# Tuning an antibody against an Ead/Ea22-like family protein

The target was an Ead/Ea22-like family protein: MKGMKLYNRSTIYDLALKTFGPEAQALKLMEEAAELAAAAARNMNGLGSEVDLAGELADVEIMIEQFRLNGMGLMIDFHKQKKLERLAERLGVTYAAE

The starting antibody Fv, numbered sequentially along each chain, was: VH: EVKLVESGGGLVKLGGSLKLSCAASGFTFSDYEMSWVRQTPEKRLELVAAINATGILEYYPDTVKGLFTISRDNAKNTLYLQMSRLKSEDTALYYCTRGLTPYYQDKVFAYWGQGTSVTVSS VL: DIVLTQSTSSLSASLGDRVTITCRASQDIDFTLSWYQQRPDGTVKLLIYYTDKLHSGVPSRFSGSGSGTDYSLTITNLEQEDIATYFCQQVLNPLSVTFGGGTKLEIK

Modelled complex:
Amino acid sequence: MKGMKLYNRSTIYDLALKTFGPEAQALKLMEEAAELAAAAARNMNGLGSEVDLAGELADVEIMIEQFRLNGMGLMIDFHKQKKLERLAERLGVTYAAE
Amino acid sequence: EVKLVESGGGLVKLGGSLKLSCAASGFTFSDYEMSWVRQTPEKRLELVAAINATGILEYYPDTVKGLFTISRDNAKNTLYLQMSRLKSEDTALYYCTRGLTPYYQDKVFAYWGQGTSVTVSS
Amino acid sequence: DIVLTQSTSSLSASLGDRVTITCRASQDIDFTLSWYQQRPDGTVKLLIYYTDKLHSGVPSRFSGSGSGTDYSLTITNLEQEDIATYFCQQVLNPLSVTFGGGTKLEIK
Repeated sequence: MKGMKLYNRSTIYDLALKTFGPEAQALKLMEEAAELAAAAARNMNGLGSEVDLAGELADVEIMIEQFRLNGMGLMIDFHKQKKLERLAERLGVTYAAE
Repeated sequence: EVKLVESGGGLVKLGGSLKLSCAASGFTFSDYEMSWVRQTPEKRLELVAAINATGILEYYPDTVKGLFTISRDNAKNTLYLQMSRLKSEDTALYYCTRGLTPYYQDKVFAYWGQGTSVTVSS
Repeated sequence: DIVLTQSTSSLSASLGDRVTITCRASQDIDFTLSWYQQRPDGTVKLLIYYTDKLHSGVPSRFSGSGSGTDYSLTITNLEQEDIATYFCQQVLNPLSVTFGGGTKLEIK
């Protein structure tokens, strides 16, 4: 159960940026991306597990959420929209924005 | 209806201090980045401070870093700007602004107050 | 700092006209450009964000376009209430928020 000192996601992300600084956050993004790539490769070679891959996917998702809230939100949303439109075209369909 | 009402402006002597307030209503204040944007007598717009939804992260351009302090009281739905060691170039109309997207720090100024005037005289 | 230049500081047009206001950035700003309207009484409203996204409540006669260093705001079917000064603003880097110098629109 959440205690009196429970912090929500956005507060945790703000504290991480304030505590570690933007240079450390960029390095952490690089680290998590590399770990994800390694986990995916092991899974393709039958040497890993879906649990390990899911853990690394979660780490990258958390980093993306941090960058979204720390100034890149609209930029990420814009590029994601464009990339989804391109994916829909390759599939022969039209993207309907949610 | 989003409403932002600035107060605390006035005439102040060179080197003096002044604290501006902005009373917010019509939205969940604690969800949004808040900012102070000023308009100089030459009609130029400048961001002078921003503070994220939780109040943990503050932004200042180099021109006012160390001189202005932004703060917020989320319980009172109020934004503040403490100005110190005021110079003639700080004479401006100061607007309170709200960000566009909850929790984002995109510096998109979606809603503006009416402004409060600050005049720095020698 | 990224400099935004609105080459036209003042323009006049007739009711019903189409007008285009331009904003040029000193470097590629990757669509991070917004447009604001300041009316003569000093009220300021966001019109367009991220190049072409219409803010809630803004009439569809306002539109934005551009890429790279060159951006435009277009107003069609000009109305009396559109008498205002229009400012562009960029935020490519959150540490480098800058505004254009403004373009004052008057109705003949």

All structures and binding outcomes described here were computed, not measured.

## Step 1: heavy-chain L100→G + Y103→H

With L100→G + Y103→H, the antibody was expected to bind about as well as the starting design, which remained the incumbent. Both positions lay in CDR-H3. Glycine gave up leucine's faint contact with target L74, while histidine grazed target S10 and L69 much as tyrosine had. Light-chain P94 also settled against target G71. Neither original side chain had been closely engaged, so there was probably little to lose.

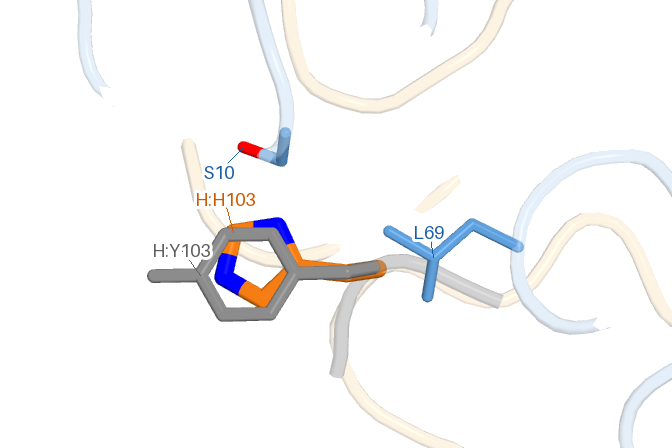
Heavy-chain Y103→H beside target S10 and L69, with the old side chain gray, the new one orange and target residues blue. In every panel, a dashed line is a polar contact in that particular model; the description keeps to bonds found in a majority of the models.

## Step 2: heavy-chain Q105→K + light-chain Y50→M

Q105→K + Y50→M gave what was expected to be a stronger binder, and it became the incumbent. In CDR-H3, glutamine had hydrogen-bonded to target N70 and the backbone of target L69. Lysine kept both bonds and added a salt bridge to target D14. In CDR-L2, methionine retained tyrosine's packing against target L74 and F78, but not M75.

Heavy-chain L100 and Y103 packed more closely, while heavy-chain Y104 lost a hydrogen bond to target R68. The new charge pair was an appealing explanation, though neither mutation was tested alone.

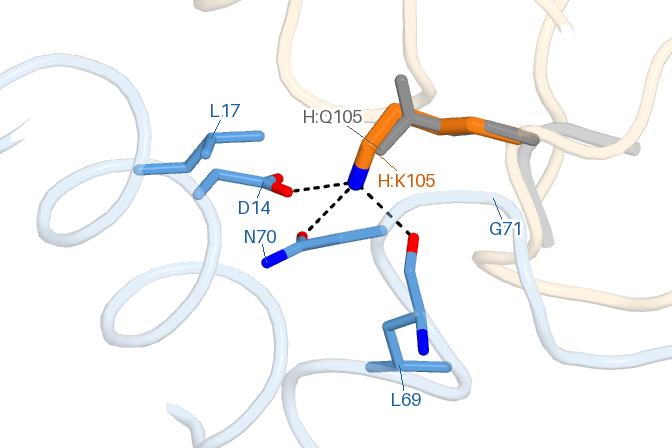
Heavy-chain Q105→K with target D14, L69 and N70.

## Step 3: light-chain Y49→L + P94→G

The Y49→L + P94→G variant was expected to be a much weaker binder. Framework residue Y49 had rested against target L74, and P94 in CDR-L3 against target G71. The variant could not be placed reliably on the target, so its contacts were unknown. Losing a broad aromatic face or loosening a loop held by proline could each have hurt.

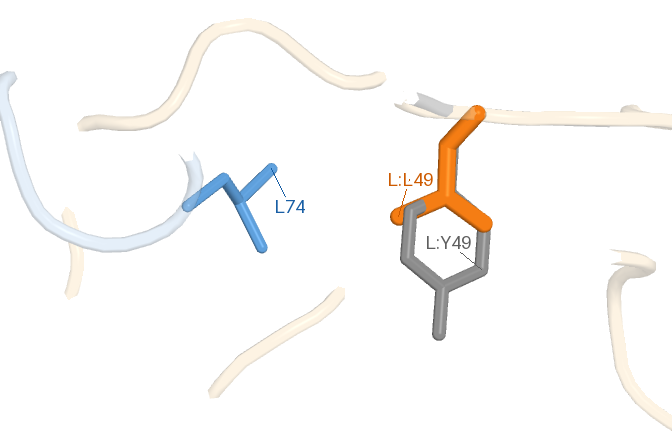
Light-chain Y49→L near target L74, overlaid on the incumbent's pose.

## Step 4: heavy-chain L57→W + D106→L + light-chain K53→N

A far weaker binder was expected from L57→W + D106→L + K53→N, and no trustworthy complex emerged. L57 in CDR-H2 had lain against target D14 and K18, while K53 in CDR-L2 only brushed target F78. D106 in CDR-H3 had packed against target G71 and L74 and hydrogen-bonded to the backbone of target G73 and L74. Leucine's side chain cannot accept such bonds, and tryptophan may have been too bulky, but the causes could not be separated.

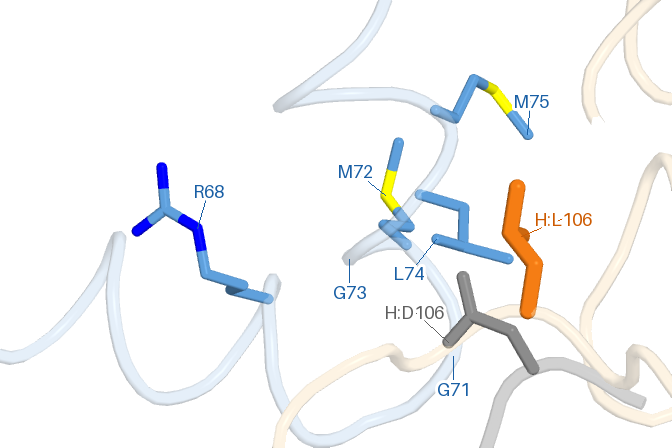
Heavy-chain D106→L near target G71, G73 and L74, overlaid on the incumbent's pose.

## Step 5: heavy-chain T54→S

T54→S left expected binding essentially unchanged, and the incumbent stayed. Threonine and serine both hydrogen-bonded to target D14 from CDR-H2. They share a hydroxyl, so threonine's extra methyl group apparently added little.

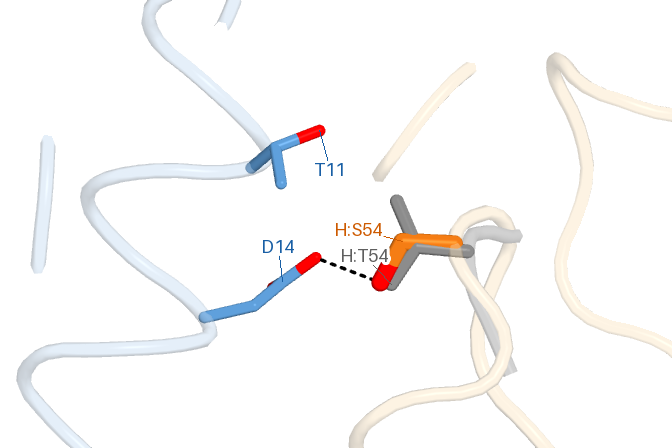
Heavy-chain T54→S beside target T11 and D14.

## Step 6: heavy-chain Y104→M + light-chain D30→E + P94→R

Combining Y104→M + D30→E + P94→R was expected to yield a weaker binder. Y104 in CDR-H3 had spanned target R68, L69, G73 and L74 and hydrogen-bonded to target D77. Methionine kept only the G73 contact. In CDR-L1, glutamate lost aspartate's hydrogen bond to target H79.

Arginine at light-chain 94 gained packing and a hydrogen bond to the backbone of target N70, but heavy-chain L100, Y103 and V108 all lost packing. Those losses seemed to outweigh the gain.

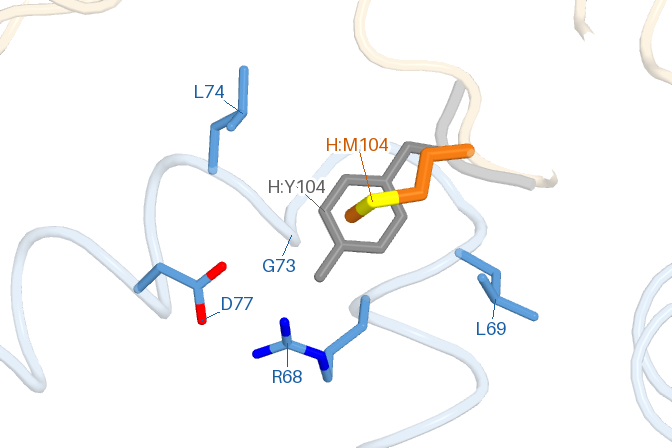
Heavy-chain Y104→M with target R68, L69, G73, L74 and D77.

## Step 7: heavy-chain I56→V + L57→P + Y104→F

I56→V + L57→P + Y104→F was expected to make a much weaker binder, with no dependable placement on the target. I56 in CDR-H2 had packed against target D14, L15 and K18, with a backbone hydrogen bond to K18. Valine shortened that side chain, and proline next door may have distorted the loop. Phenylalanine kept the ring at 104 but lacked the hydroxyl that reached target D77. Any of these could have contributed.

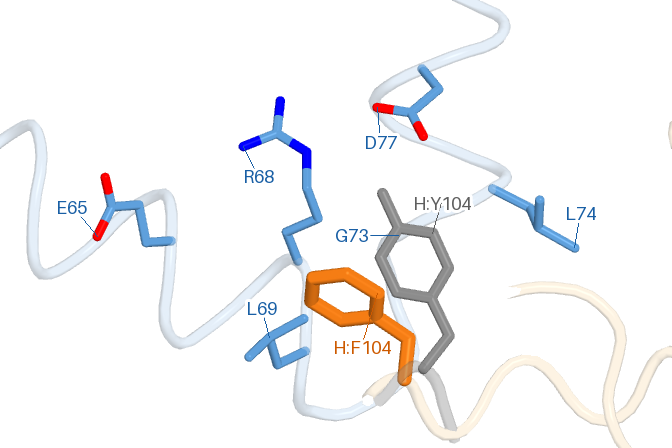
Heavy-chain Y104→F near target R68, L74 and D77, overlaid on the incumbent's pose.

## Step 8: heavy-chain D106→N + V108→L + light-chain M50→L

Together, D106→N + V108→L + M50→L were expected to produce a far weaker binder. All three original residues had touched target L74, with V108 approaching from CDR-H3 and M50 also reaching target F78. The predicted complex was too uncertain to reveal new contacts. These substitutions looked conservative, but changing charge and shape around the same target leucine may have spoiled a close fit.

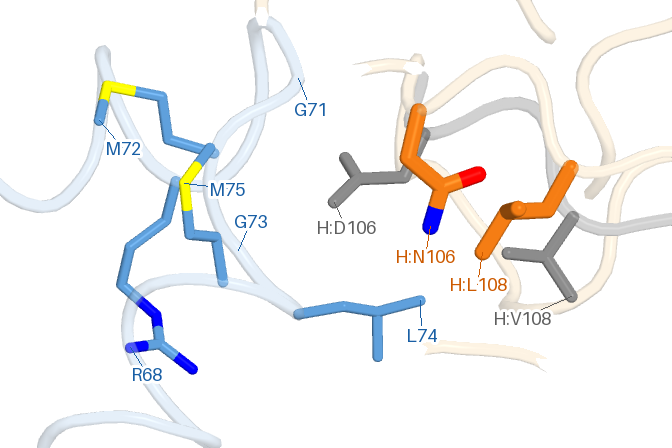
Heavy-chain D106→N + V108→L around target G71, G73 and L74.

## Step 9: heavy-chain D106→N + light-chain P94→A

The D106→N + P94→A pair was expected to be a weaker binder than the incumbent. Asparagine still packed against target L74 but lost the G71 contact and the hydrogen bonds to the target backbone at G73 and L74. Alanine only skimmed target G71, and heavy-chain Y103 slipped off target L69.

A carboxylate is well suited to accepting hydrogen bonds from backbone NH groups, which may explain why a neutral amide did not reproduce them. The proline mutation could also have shared the blame.

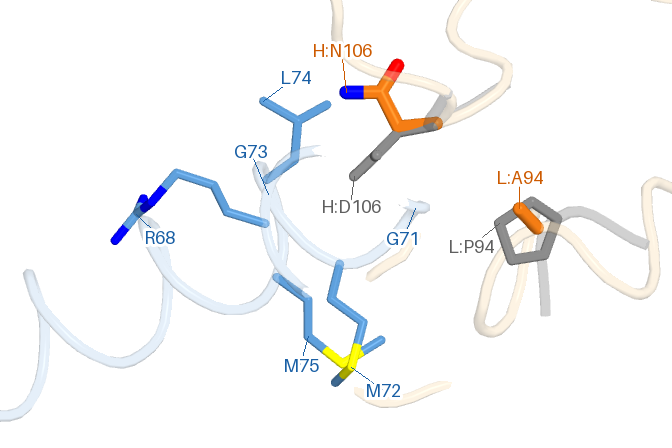
Heavy-chain D106→N + light-chain P94→A around target G71, G73 and L74.

## Step 10: heavy-chain T101→I + A110→G + light-chain K53→R

From T101→I + A110→G + K53→R came a design expected to be a stronger binder, and it replaced the incumbent. Isoleucine turned a marginal CDR-H3 contact with target L74 into hydrophobic packing. Arginine likewise packed against target F78, though it sat near the like charge of target K82. Position 110, also in CDR-H3, had no consistent target contact before or after.

Heavy-chain T54 lost its hydrogen bond to target D14. Better coverage of the hydrophobic patch may have outweighed these costs, but no single mutation could be credited.

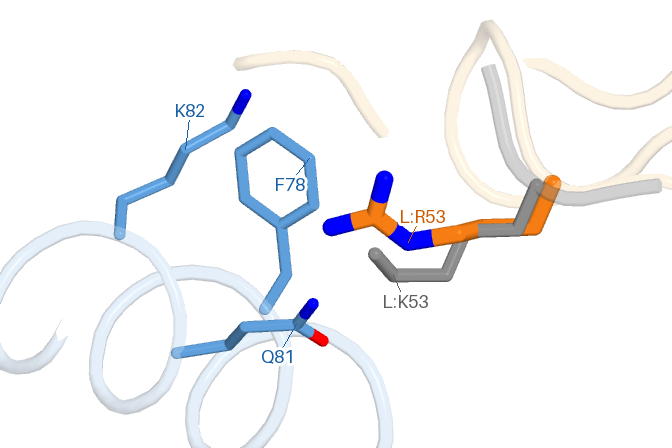
Light-chain K53→R with target F78, Q81 and K82.

## Step 11: heavy-chain L57→A + I101→M + light-chain D30→K

A weaker binder was the expectation for L57→A + I101→M + D30→K. Alanine lost leucine's contacts with target D14 and K18, methionine scarcely reached target L74, and lysine abandoned the hydrogen bond to target H79. Heavy-chain T54 regained its bond to target D14, but heavy-chain I56 and K105 each lost a hydrogen bond. With all three mutated positions retreating, the loss may have been shared.

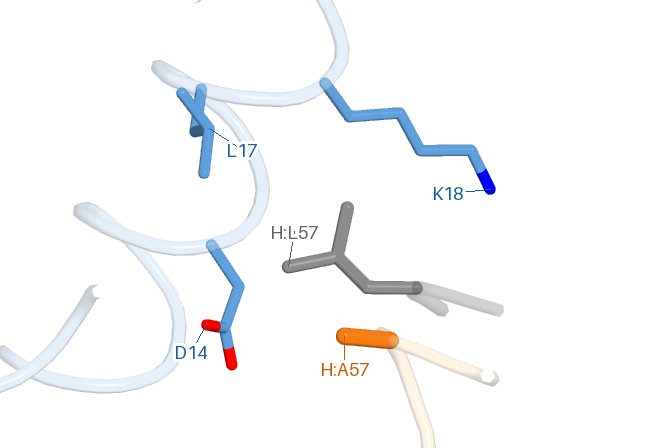
Heavy-chain L57→A with target D14, L17 and K18.

## Step 12: heavy-chain I56→L + L57→I + Y103→R

I56→L + L57→I + Y103→R was also expected to be a weaker binder. Leucine at 56 kept packing against target D14 and L15 but lost the backbone hydrogen bond to target K18. Isoleucine at 57 shifted from target D14 toward L17, keeping K18. Arginine covered target S10 and L69 as tyrosine had, and heavy-chain T54 recovered its bond to target D14. These modest exchanges did not clearly explain the decline.

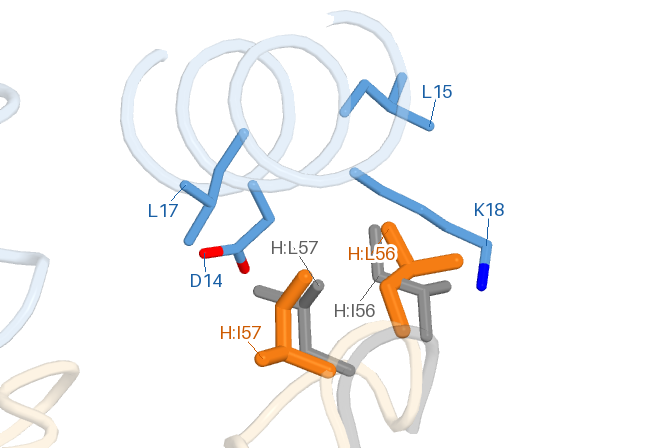
Heavy-chain I56→L + L57→I against target D14, L15, L17 and K18.

## Step 13: heavy-chain N52→S

N52→S alone was expected to give a stronger binder, and it became the incumbent. Serine preserved asparagine's hydrogen bond from CDR-H2 to target D14. Heavy-chain T54 regained its own bond to that aspartate, while heavy-chain I56 lost its backbone bond to target K18. The smaller side chain may have let both hydroxyls fit comfortably around the carboxylate.

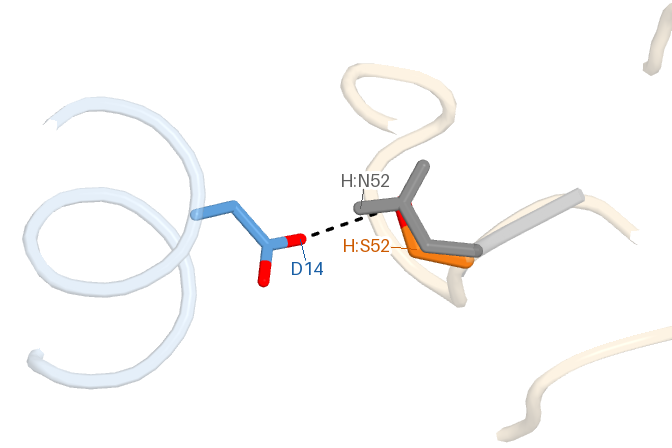
Heavy-chain N52→S beside target D14.

## Step 14: heavy-chain Y103→F + Y104→S + D106→Y

Rewriting CDR-H3 with Y103→F + Y104→S + D106→Y gave what was expected to be a much weaker binder. Phenylalanine kept target S10 but lost L69. Serine only grazed target R68 and L69 and made no bond to target D77. Tyrosine at 106 packed against target G71 and L74 without aspartate's hydrogen bonds, and heavy-chain V108 lost its packing. An aromatic ring two positions along apparently could not make up for these losses.

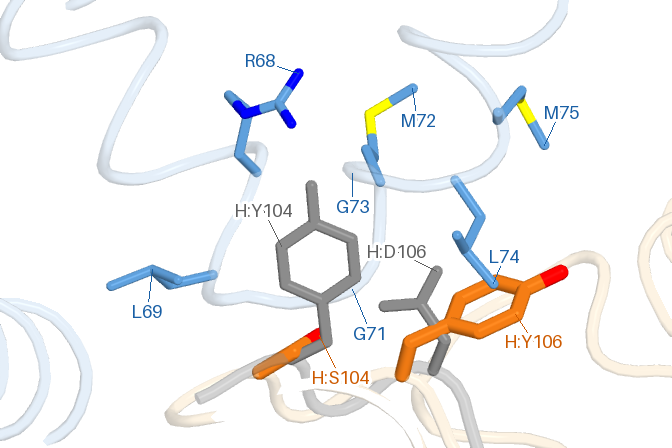
Heavy-chain Y104→S + D106→Y with target R68, L69, G71, G73 and L74.

## Step 15: heavy-chain S52→N + Y104→D

The S52→N + Y104→D design was expected to be a far weaker binder. Asparagine still bonded to target D14, but heavy-chain T54 again let go. Aspartate at 104 made only glancing contacts where tyrosine had packed, and lost the bond to target D77. Heavy-chain D106 also lost its bond to the target G73 backbone.

Step 13 suggested that restoring asparagine cost something. The larger drop here pointed to 104 as well, where a short, charged group seemed a poor substitute for the ring.

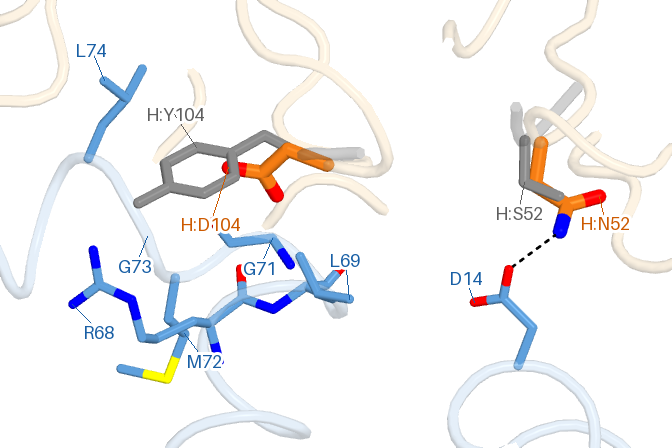
Heavy-chain S52→N + Y104→D with target D14, R68, L69, G73 and L74.

## Step 16: light-chain R53→Y

R53→Y was expected to make neither a stronger nor a weaker binder, so the incumbent stood. Arginine by then only brushed target F78 and Q81, whereas tyrosine packed against F78. The added contact brought no clear predicted benefit, suggesting a tolerant position at the edge of the interface.

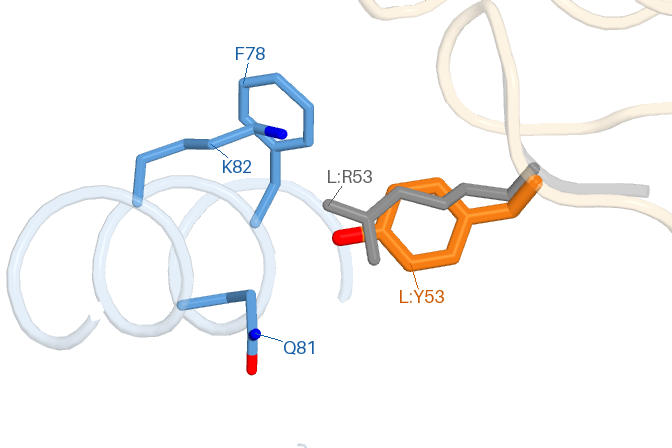
Light-chain R53→Y near target F78, Q81 and K82.

## Step 17: heavy-chain L57→A + V108→L

For L57→A + V108→L, the expectation was a much weaker binder. Leucine at 57 had packed against target D14, L17 and K18, but alanine just skimmed the first two. Leucine at 108 still met target L74, while heavy-chain D106 lost its target G71 contact and its bond to the G73 backbone. The larger residue may have nudged CDR-H3 out of place, though neither mutation was isolated.

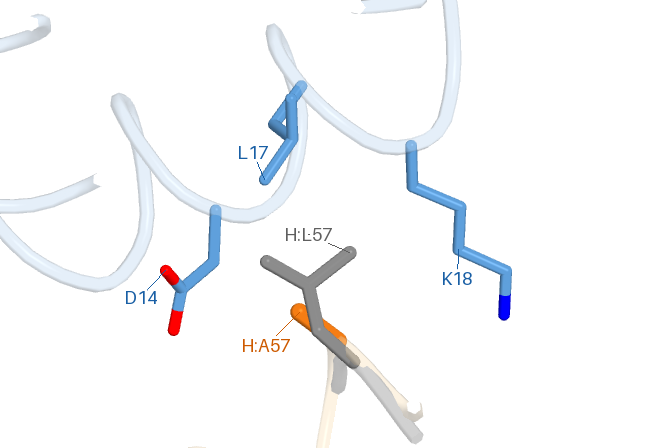
Heavy-chain L57→A with target D14, L17 and K18.

## The final design

The best design was the incumbent from step 13: VH: EVKLVESGGGLVKLGGSLKLSCAASGFTFSDYEMSWVRQTPEKRLELVAAISATGILEYYPDTVKGLFTISRDNAKNTLYLQMSRLKSEDTALYYCTRGLIPYYKDKVFGYWGQGTSVTVSS VL: DIVLTQSTSSLSASLGDRVTITCRASQDIDFTLSWYQQRPDGTVKLLIYMTDRLHSGVPSRFSGSGSGTDYSLTITNLEQEDIATYFCQQVLNPLSVTFGGGTKLEIK

It carried heavy-chain N52→S + T101→I + Q105→K + A110→G and light-chain Y50→M + K53→R. It was expected to be a far stronger binder than the starting antibody, and its interface was predicted with confidence.

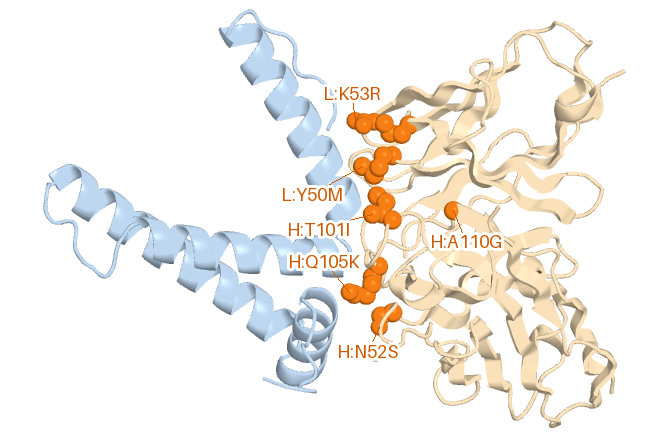
The final complex, with the target pale blue, the binder pale orange and side chains that differ from the start shown as orange spheres.

## What this target wanted

Around target D14, the predictions favored small hydroxyl-bearing residues at heavy-chain 52 and 54 and a lysine at heavy-chain 105, which also reached target L69 and N70. Heavy-chain I56 and L57 supplied aliphatic packing along the same target helix.

At target R68 through D77, the favored designs kept heavy-chain Y104, with its ring for packing and hydroxyl for bonding, and heavy-chain D106 to accept hydrogen bonds from the target backbone. Target L74, M75 and F78 were covered by hydrophobic side chains from heavy-chain V108 and light-chain F31, Y49 and M50. Light-chain D30 bonded to target H79, and light-chain P94 rested on target G71. Light-chain 53 accepted arginine or tyrosine about equally.

The predictions argued against replacing heavy-chain Y104, D106 or L57, enlarging heavy-chain V108, or changing light-chain D30 or P94. Every variant that did so was expected to be a weaker binder, although each carried other mutations too, so these warnings were firmer for the combinations than for any single position.